# Designing a nanobody against a DUF2635 protein

The target is a DUF2635 domain-containing protein from Jeongeupia.

Target sequence: MNKTTTKPAARGNRILVRPKPGRRVLDPETGQALPPDGAWVAARHQGHWLRRYRAGSVDFPVPAEPVTDTTKEDAA

Starting nanobody, numbered sequentially along the chain: QVQLQESGGGLVQAGGSLRLSCAASGSFSSIDRSGWYRQAPGKQRELVAAIDSDGITLYANSVKGRFTISRDNAANTVYLQMNSLKPEDTAVYYCNVLIEDYDGDDYIYWGQGTQVTVSS

Computed backbone of the complex, before any changes:
């Protein structure tokens, strides 16, 4: 079961966004549909994605934890 | 249903200016992205400029500094101000809008296209 957050995960100039099941959600940067598992999209559109989150069209999944972090792995 | 009304194309001398308009009307919740694409004979359709609902813009490198995209959210209209036009800007220009319906699903609509011809 995927956990989600109220703020999107960020990696460089990208944020992780996922469409809710059965939603047709297009990326304003590319015009292409988001895959069902989500995508790392341009962070410059974060305002757009926060509005879509508040509207219930997307969620912000927690990405898989990197195994290369120190032994202080904190979250599952 | 969504309808797009394009205007502003035509014939212009090199160095001149044109302003394209595209007004959206019909049944929809919001416009997420508006933009302009162009297609010259024998070439693939290419993005010229886009603007999202927050005003974040994207431009093709070939038009940066010469073209300006803007939108009027109250009028559901997007504009492309084209300055310092060159013969290589000659193309059919298509308005493209990404629209959210009342169920929260996104759809792309295309205008019919407007010819821009820049003579030297």
């Amino acid at each position: 079961m995927n956990k989600t957050t109220t703020k999107p995960a960020a990696r460089g100039n990208r944020i992780l966004v996922r469409p809710k099941p059965g939603r047709r959600v297009l990326d304003p940067e590319t015009g292409q549909a988001l895959p069902p598992d989500g995508a790392w999209v341009a962070a410059r559109h974060q305002g757009h994605w926060l509005r879509r989150y508040r509207a219930g069209s997307v969620d912000f999944p927690v990405p898989a934890e990197p195994v290369t972090d120190t032994t202080k792995e904190d979250a599952a | 249903q969504v309808q797009l009304q394009e205007s502003g194309g035509g014939l212009v001398q090199a160095g001149g200016s044109l302003r394209l308009s595209c007004a959206a009307s019909g049944s929809f919740s919001s416009i997420d992205r508006s933009g302009w694409y162009r297609q010259a004979p024998g070439k693939q359709r290419e993005l010229v400029a886009a603007i999202d609902s927050d005003g974040i813009t994207l431009y093709a490198n070939s038009v940066k500094g010469r073209f300006t995209i803007s939108r009027d959210n109250a009028a559901n209209t997007v504009y492309l101000q084209m300055n310092s036009l060159k013969p290589e800007d000659t193309a059919v220009y298509y308005c493209n809008v990404l629209i959210e319906d009342y169920d929260g699903d996104d759809y792309i609509y295309w205008g019919q296209g407007t010819q821009v011809t820049v003579s030297s």

All structures and binding effects here are computed predictions, and none has been tested experimentally.

## The nanobody's CDR loops

What does D52M+D106E do to the starting nanobody, our first template? The model cannot place this template reliably, so neither aspartate, in CDR2 or CDR3, has a known partner. The mutant is predicted to bind more weakly. Its position is also uncertain, leaving no contacts to explain why.

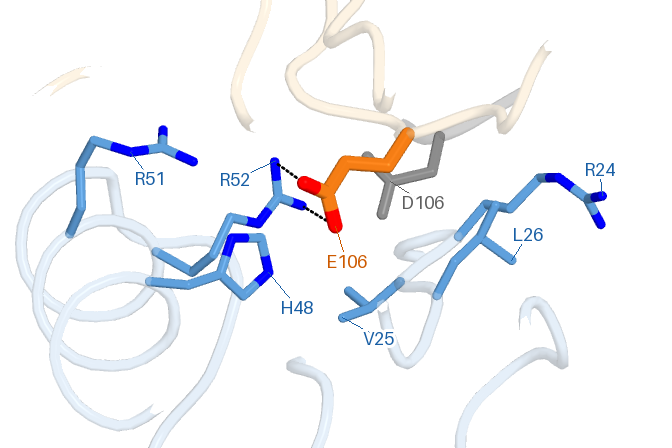
D106E near target R24, L26 and R52, with the old side chain gray, the new one orange and target residues blue. Only one of the repeated predictions is pictured each time, with dashes for its possible hydrogen bonds; the text counts only contacts that most of the models share.

How about L98E+D106P, at two CDR3 positions with no established contacts? Predicted affinity falls, and the complex stays ill-defined. Proline restricts the backbone and glutamate replaces a hydrophobic side chain with a charged one, so either could be responsible.

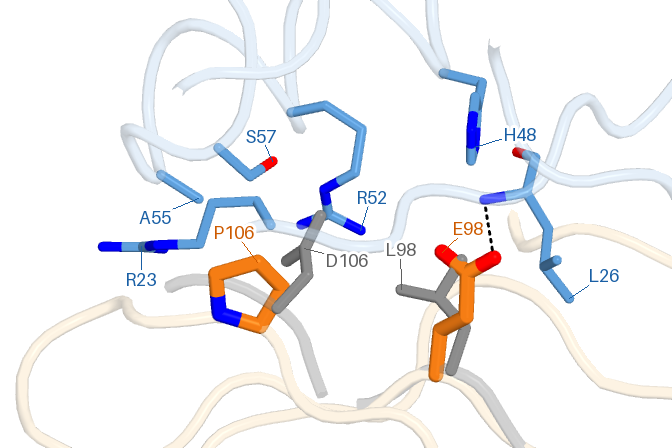
L98E+D106P near target R23, L26 and R52, with the old binder overlaid on the new pose.

Can D106F alone improve on that aspartate? Binding is predicted to weaken, again without a dependable pose. Neither a ring here nor the earlier paired replacements have helped, which hints that aspartate's small size and charge suit the position.

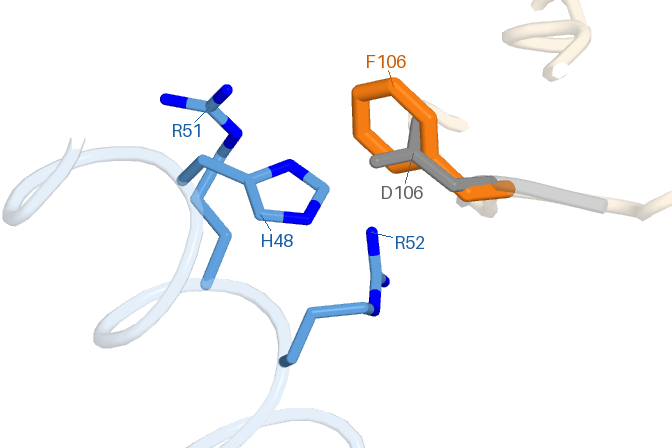
D106F near target H48, R51 and R52, with the old binder overlaid on the new pose.

What happens with R33V+D54E, which removes a CDR1 charge and lengthens a CDR2 acid? Neither original residue has an identifiable partner. Predicted affinity drops, and no clear interface emerges to show the cause.

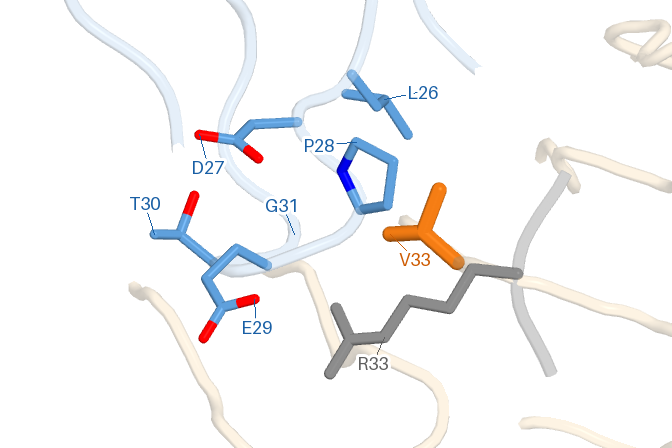
R33V beside target residues L26 through G31.

Does the phenylalanine fare differently in L58Q+D106F? Like D106, CDR2's L58 has no assignable contacts. This mutant is predicted to bind more weakly than the template, and its placement remains unresolved.

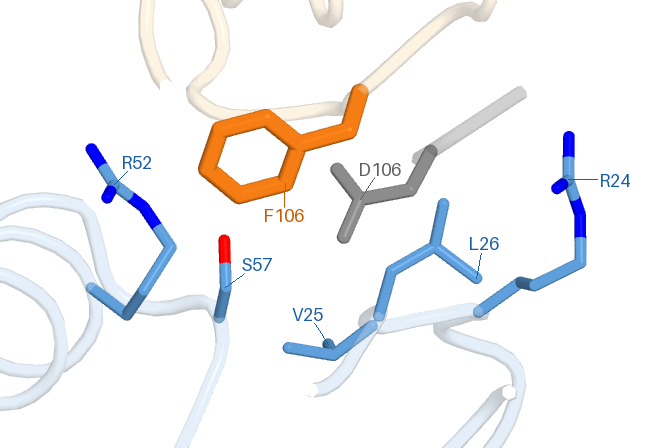
D106F near target R24, V25, L26 and R52.

What if D54T+G104D moves a negative charge from CDR2 to CDR3? What D54 and G104 touch is unknown. Predicted affinity declines, with no settled pose. Losing the acid or glycine's flexibility might matter.

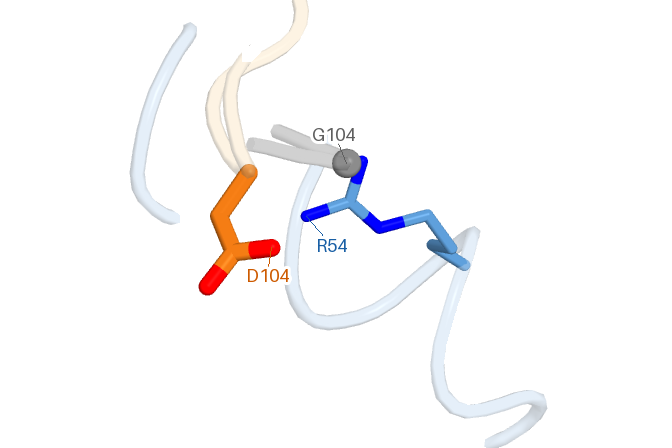
G104D near target R54, with the old binder overlaid on the new pose.

Would D54Y+G104D, with a ring at the first of those positions, behave differently? The prediction is again weaker binding and uncertain docking. Both mutants lose D54 and G104, so the two effects cannot be separated.

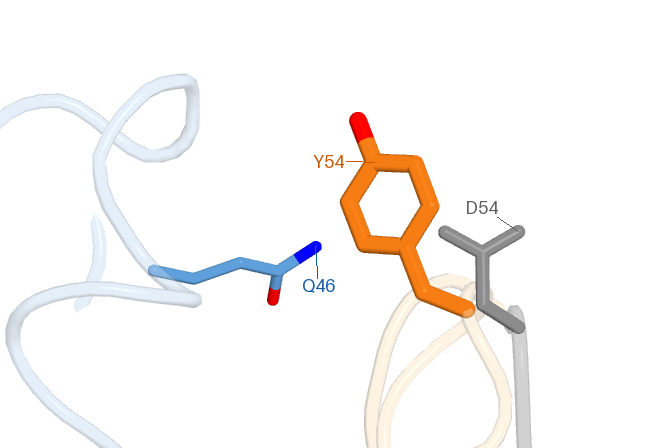
D54Y near target Q46, with the old binder overlaid on the new pose.

Is there room for L98W, which enlarges a leucine whose surroundings are still undefined? Predicted affinity falls. Tryptophan may be too bulky, but there is no trustworthy complex in which to check.

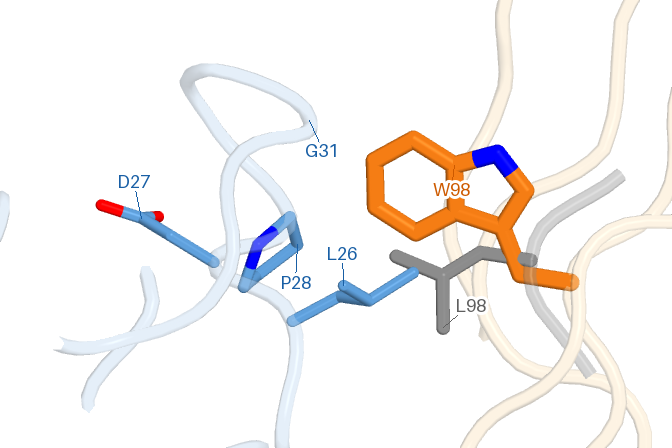
L98W near target L26, D27, P28 and G31.

What comes of L58T+Y107S, which puts small polar side chains in CDR2 and CDR3? Neither old residue has a known contact. The mutant is predicted to bind more tightly and becomes the template. A defined pose now appears, with T58 hydrogen-bonding to target R44 and S107 to target R24. Hydroxyl groups are plausible partners for arginine, though either replacement could drive the gain.

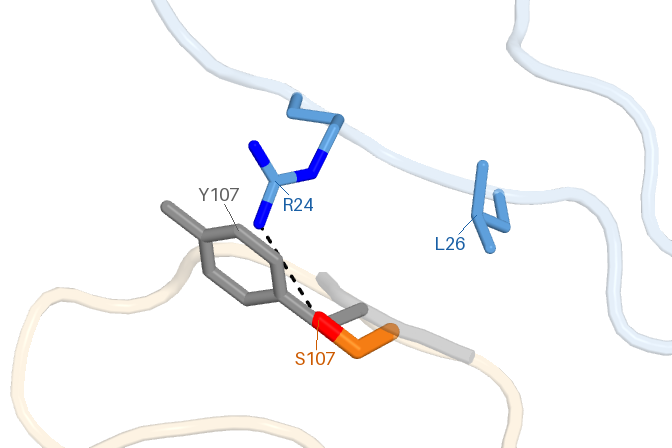
Y107S beside target R24 and L26.

## CDR1 and CDR2 around target P28, H45 and H48

What does D32V do in CDR1, where the aspartate rests against target H48 and forms a salt bridge with target R52? Predicted affinity rises sharply, and the replacement is carried forward. Valine lies against target P28 and H48, and the nanobody's I56 gains contact with target H45. The nanobody also loses R33's hydrogen bond to the target P28 backbone and I108's contact with target G31. Covering those rings with a nonpolar side chain probably outweighs the salt bridge, since burying a carboxylate means stripping away its water.

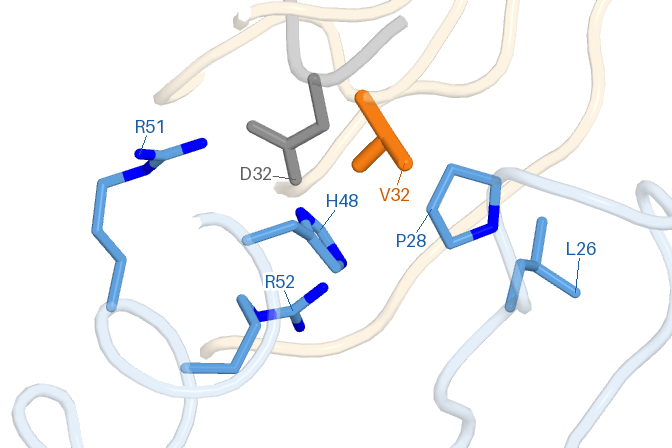
D32V among target P28, H48 and R52.

How does the new template take R33L+D52E? R33 leans on target P28, while D52 sits against target H45 and hydrogen-bonds to it. The mutant is predicted to bind far more weakly, and the defined pose is lost. Leucine lacks arginine's reach and polar tip, and glutamate may be too long to fit beside the histidine, but their roles cannot be separated.

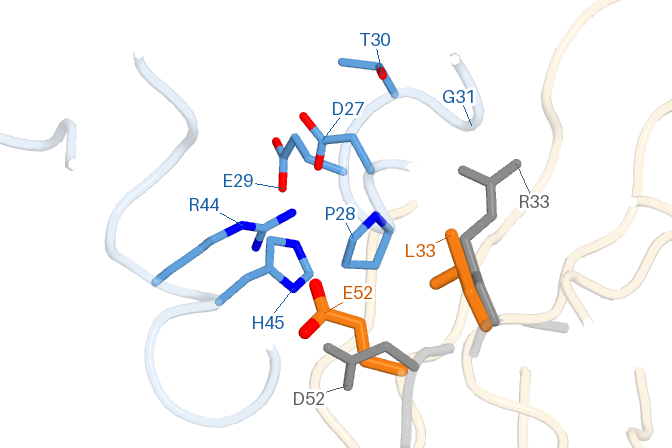
R33L+D52E near target P28, R44 and H45, with the mutant overlaid on the earlier design's pose.

Does I56L matter, moving a methyl group on a CDR2 residue that lies against target R44 and H45? Predicted affinity falls. Leucine touches the same pair, and the nanobody's R33 even regains its hydrogen bond to the target P28 backbone. The contacts do not explain the loss, though isoleucine's shape may fit better.

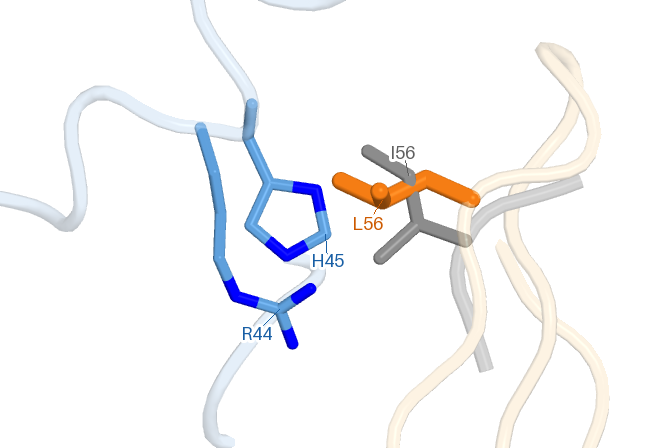
I56L against target R44 and H45.

## CDR3, its neighboring loops and the target's arginines

What about I56V+D105E? I56 covers target R44 and H45, while D105 forms a salt bridge with target R23 and a hydrogen bond to the target R24 backbone. Predicted affinity falls steeply. Valine keeps both neighbors, and glutamate keeps the hydrogen bond and lies along R24, but the salt bridge disappears. The longer acid may misplace its charge, and the smaller valine may also contribute.

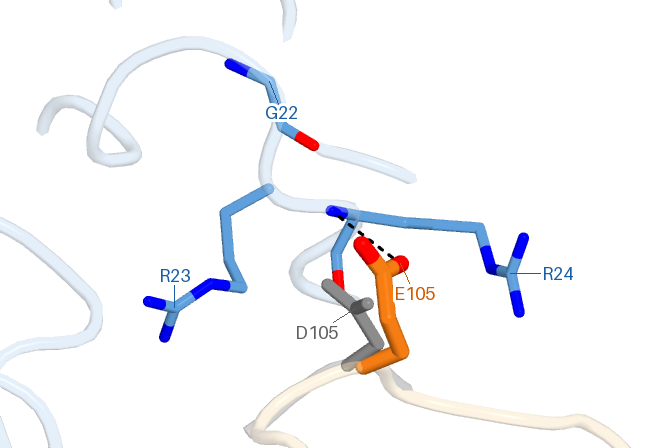
D105E beside target G22, R23 and R24.

What follows when D52T+D103K removes two acids? D52 hydrogen-bonds to target H45, and D103 uses its backbone to bond to target R23. This mutant is predicted to bind more tightly and takes over as the template. T52 only grazes target P28 and H45, K103 retains the backbone bond, and the nanobody's V32 loses contact with P28. These contacts offer no clear reason for the gain. Position 103 probably tolerates a charge reversal because its bond comes from the main chain.

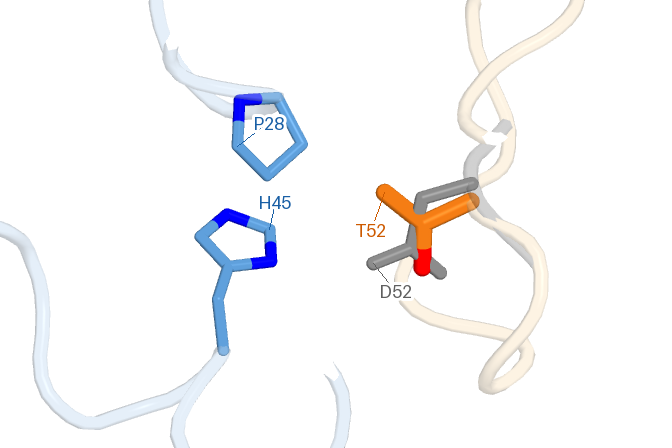
D52T near target P28 and H45.

What does V32D+D105Q do by restoring one aspartate and removing another? V32 touches target H48, while D105 pairs with target R23, lies along target R24 and bonds to its backbone. Binding is predicted to weaken. D32 recovers its salt bridge with target R52. Q105 bonds to the backbone of target G22 and R24 and touches R23, but cannot form a salt bridge. Both replacements may cost something, in line with the earlier mutants at these positions.

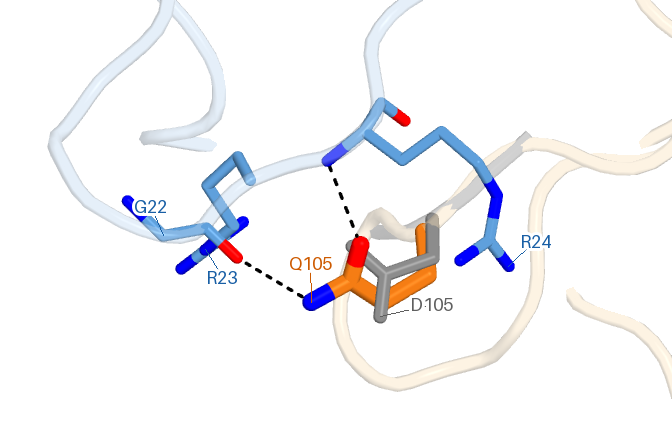
D105Q beside target G22, R23 and R24.

How does S29R+S107Y fare, adding an arginine to CDR1 and returning tyrosine to CDR3? S29 has no persistent partner, and S107 by now only brushes target L26. Predicted affinity rises, making this the template. R29 makes glancing contact with target A55, and Y107 lies against target R24. An aromatic ring suits arginine's flat, charged end and may explain the gain, although neither replacement is tested alone.

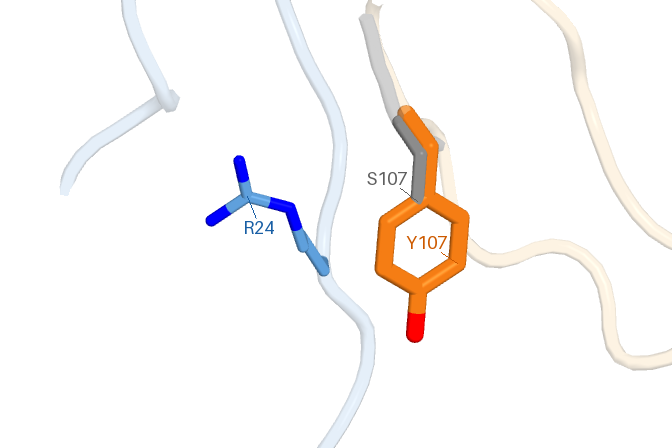
S107Y beside target R24.

What is the effect of I56L+E100W? I56 sits against target R44 and H45, and CDR3's E100 lies against target R52 and forms a salt bridge with it. Predicted affinity is about unchanged, so the template stays. Leucine keeps the same neighbors, and tryptophan covers target R52 and A55. The salt bridge goes, as does the bond from the nanobody's G104 backbone to R52. Broader packing may offset those losses.

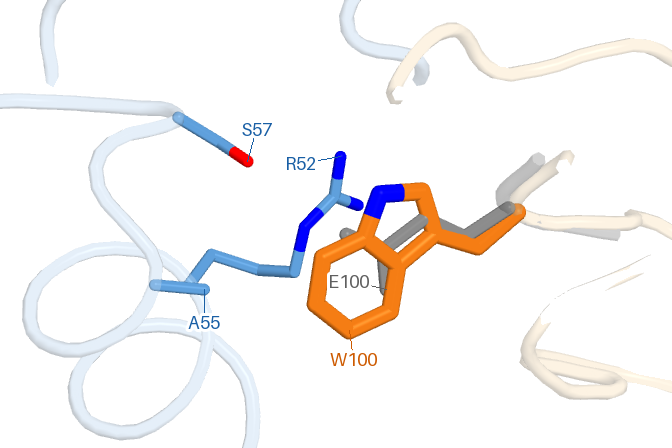
E100W near target R52, A55 and S57.

## What this target wants

The best design carries S29R+D32V+D52T+L58T+D103K. It has a well-defined modeled interface and is predicted to bind far more tightly than the starting nanobody.

Final sequence: QVQLQESGGGLVQAGGSLRLSCAASGSFRSIVRSGWYRQAPGKQRELVAAITSDGITTYANSVKGRFTISRDNAANTVYLQMNSLKPEDTAVYYCNVLIEDYKGDDYIYWGQGTQVTVSS

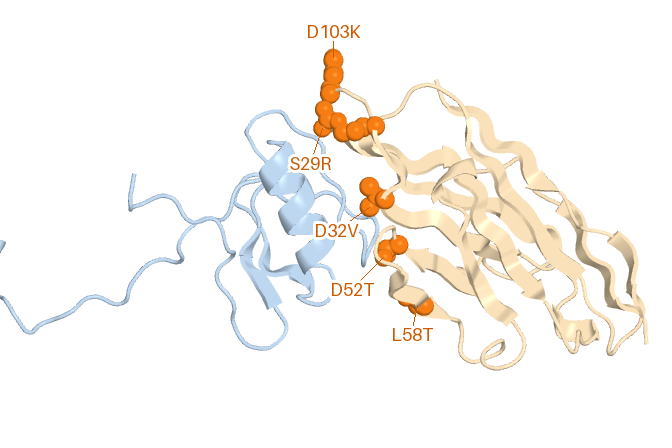
The final complex, with the target pale blue, the nanobody pale orange and side chains that differ from the start as orange spheres.

The predictions favor acids placed precisely against the target's arginines. The nanobody's D105 pairs with target R23, D54 with target R51, and E100 and D106 with target R52. D106 also hydrogen-bonds along the target backbone at R24 and L26, while the main chain of the nanobody's K103 and G104 bonds to target R23 and R52. Small hydroxyl side chains add further links, from S53 to target R51 and from T58 to target R44.

Elsewhere, the models favor nonpolar packing. The clearest single gain is valine at nanobody position 32, against target H48. Isoleucine suits position 56 beside target R44 and H45, L98 and I108 cover target L26, and Y107 lies against target R24. The nanobody's R33 anchors to the target P28 backbone.

The predictions argue against aspartate at 32, leucine at 56 and bulky rings at 98 or 106. Replacing R33, D54, G104 or D105 also looks unfavorable, although that evidence comes only from paired replacements. Even on this arginine-rich surface, more negative charge is not always favored, since the design improves in prediction while shedding the acids at 32, 52 and 103.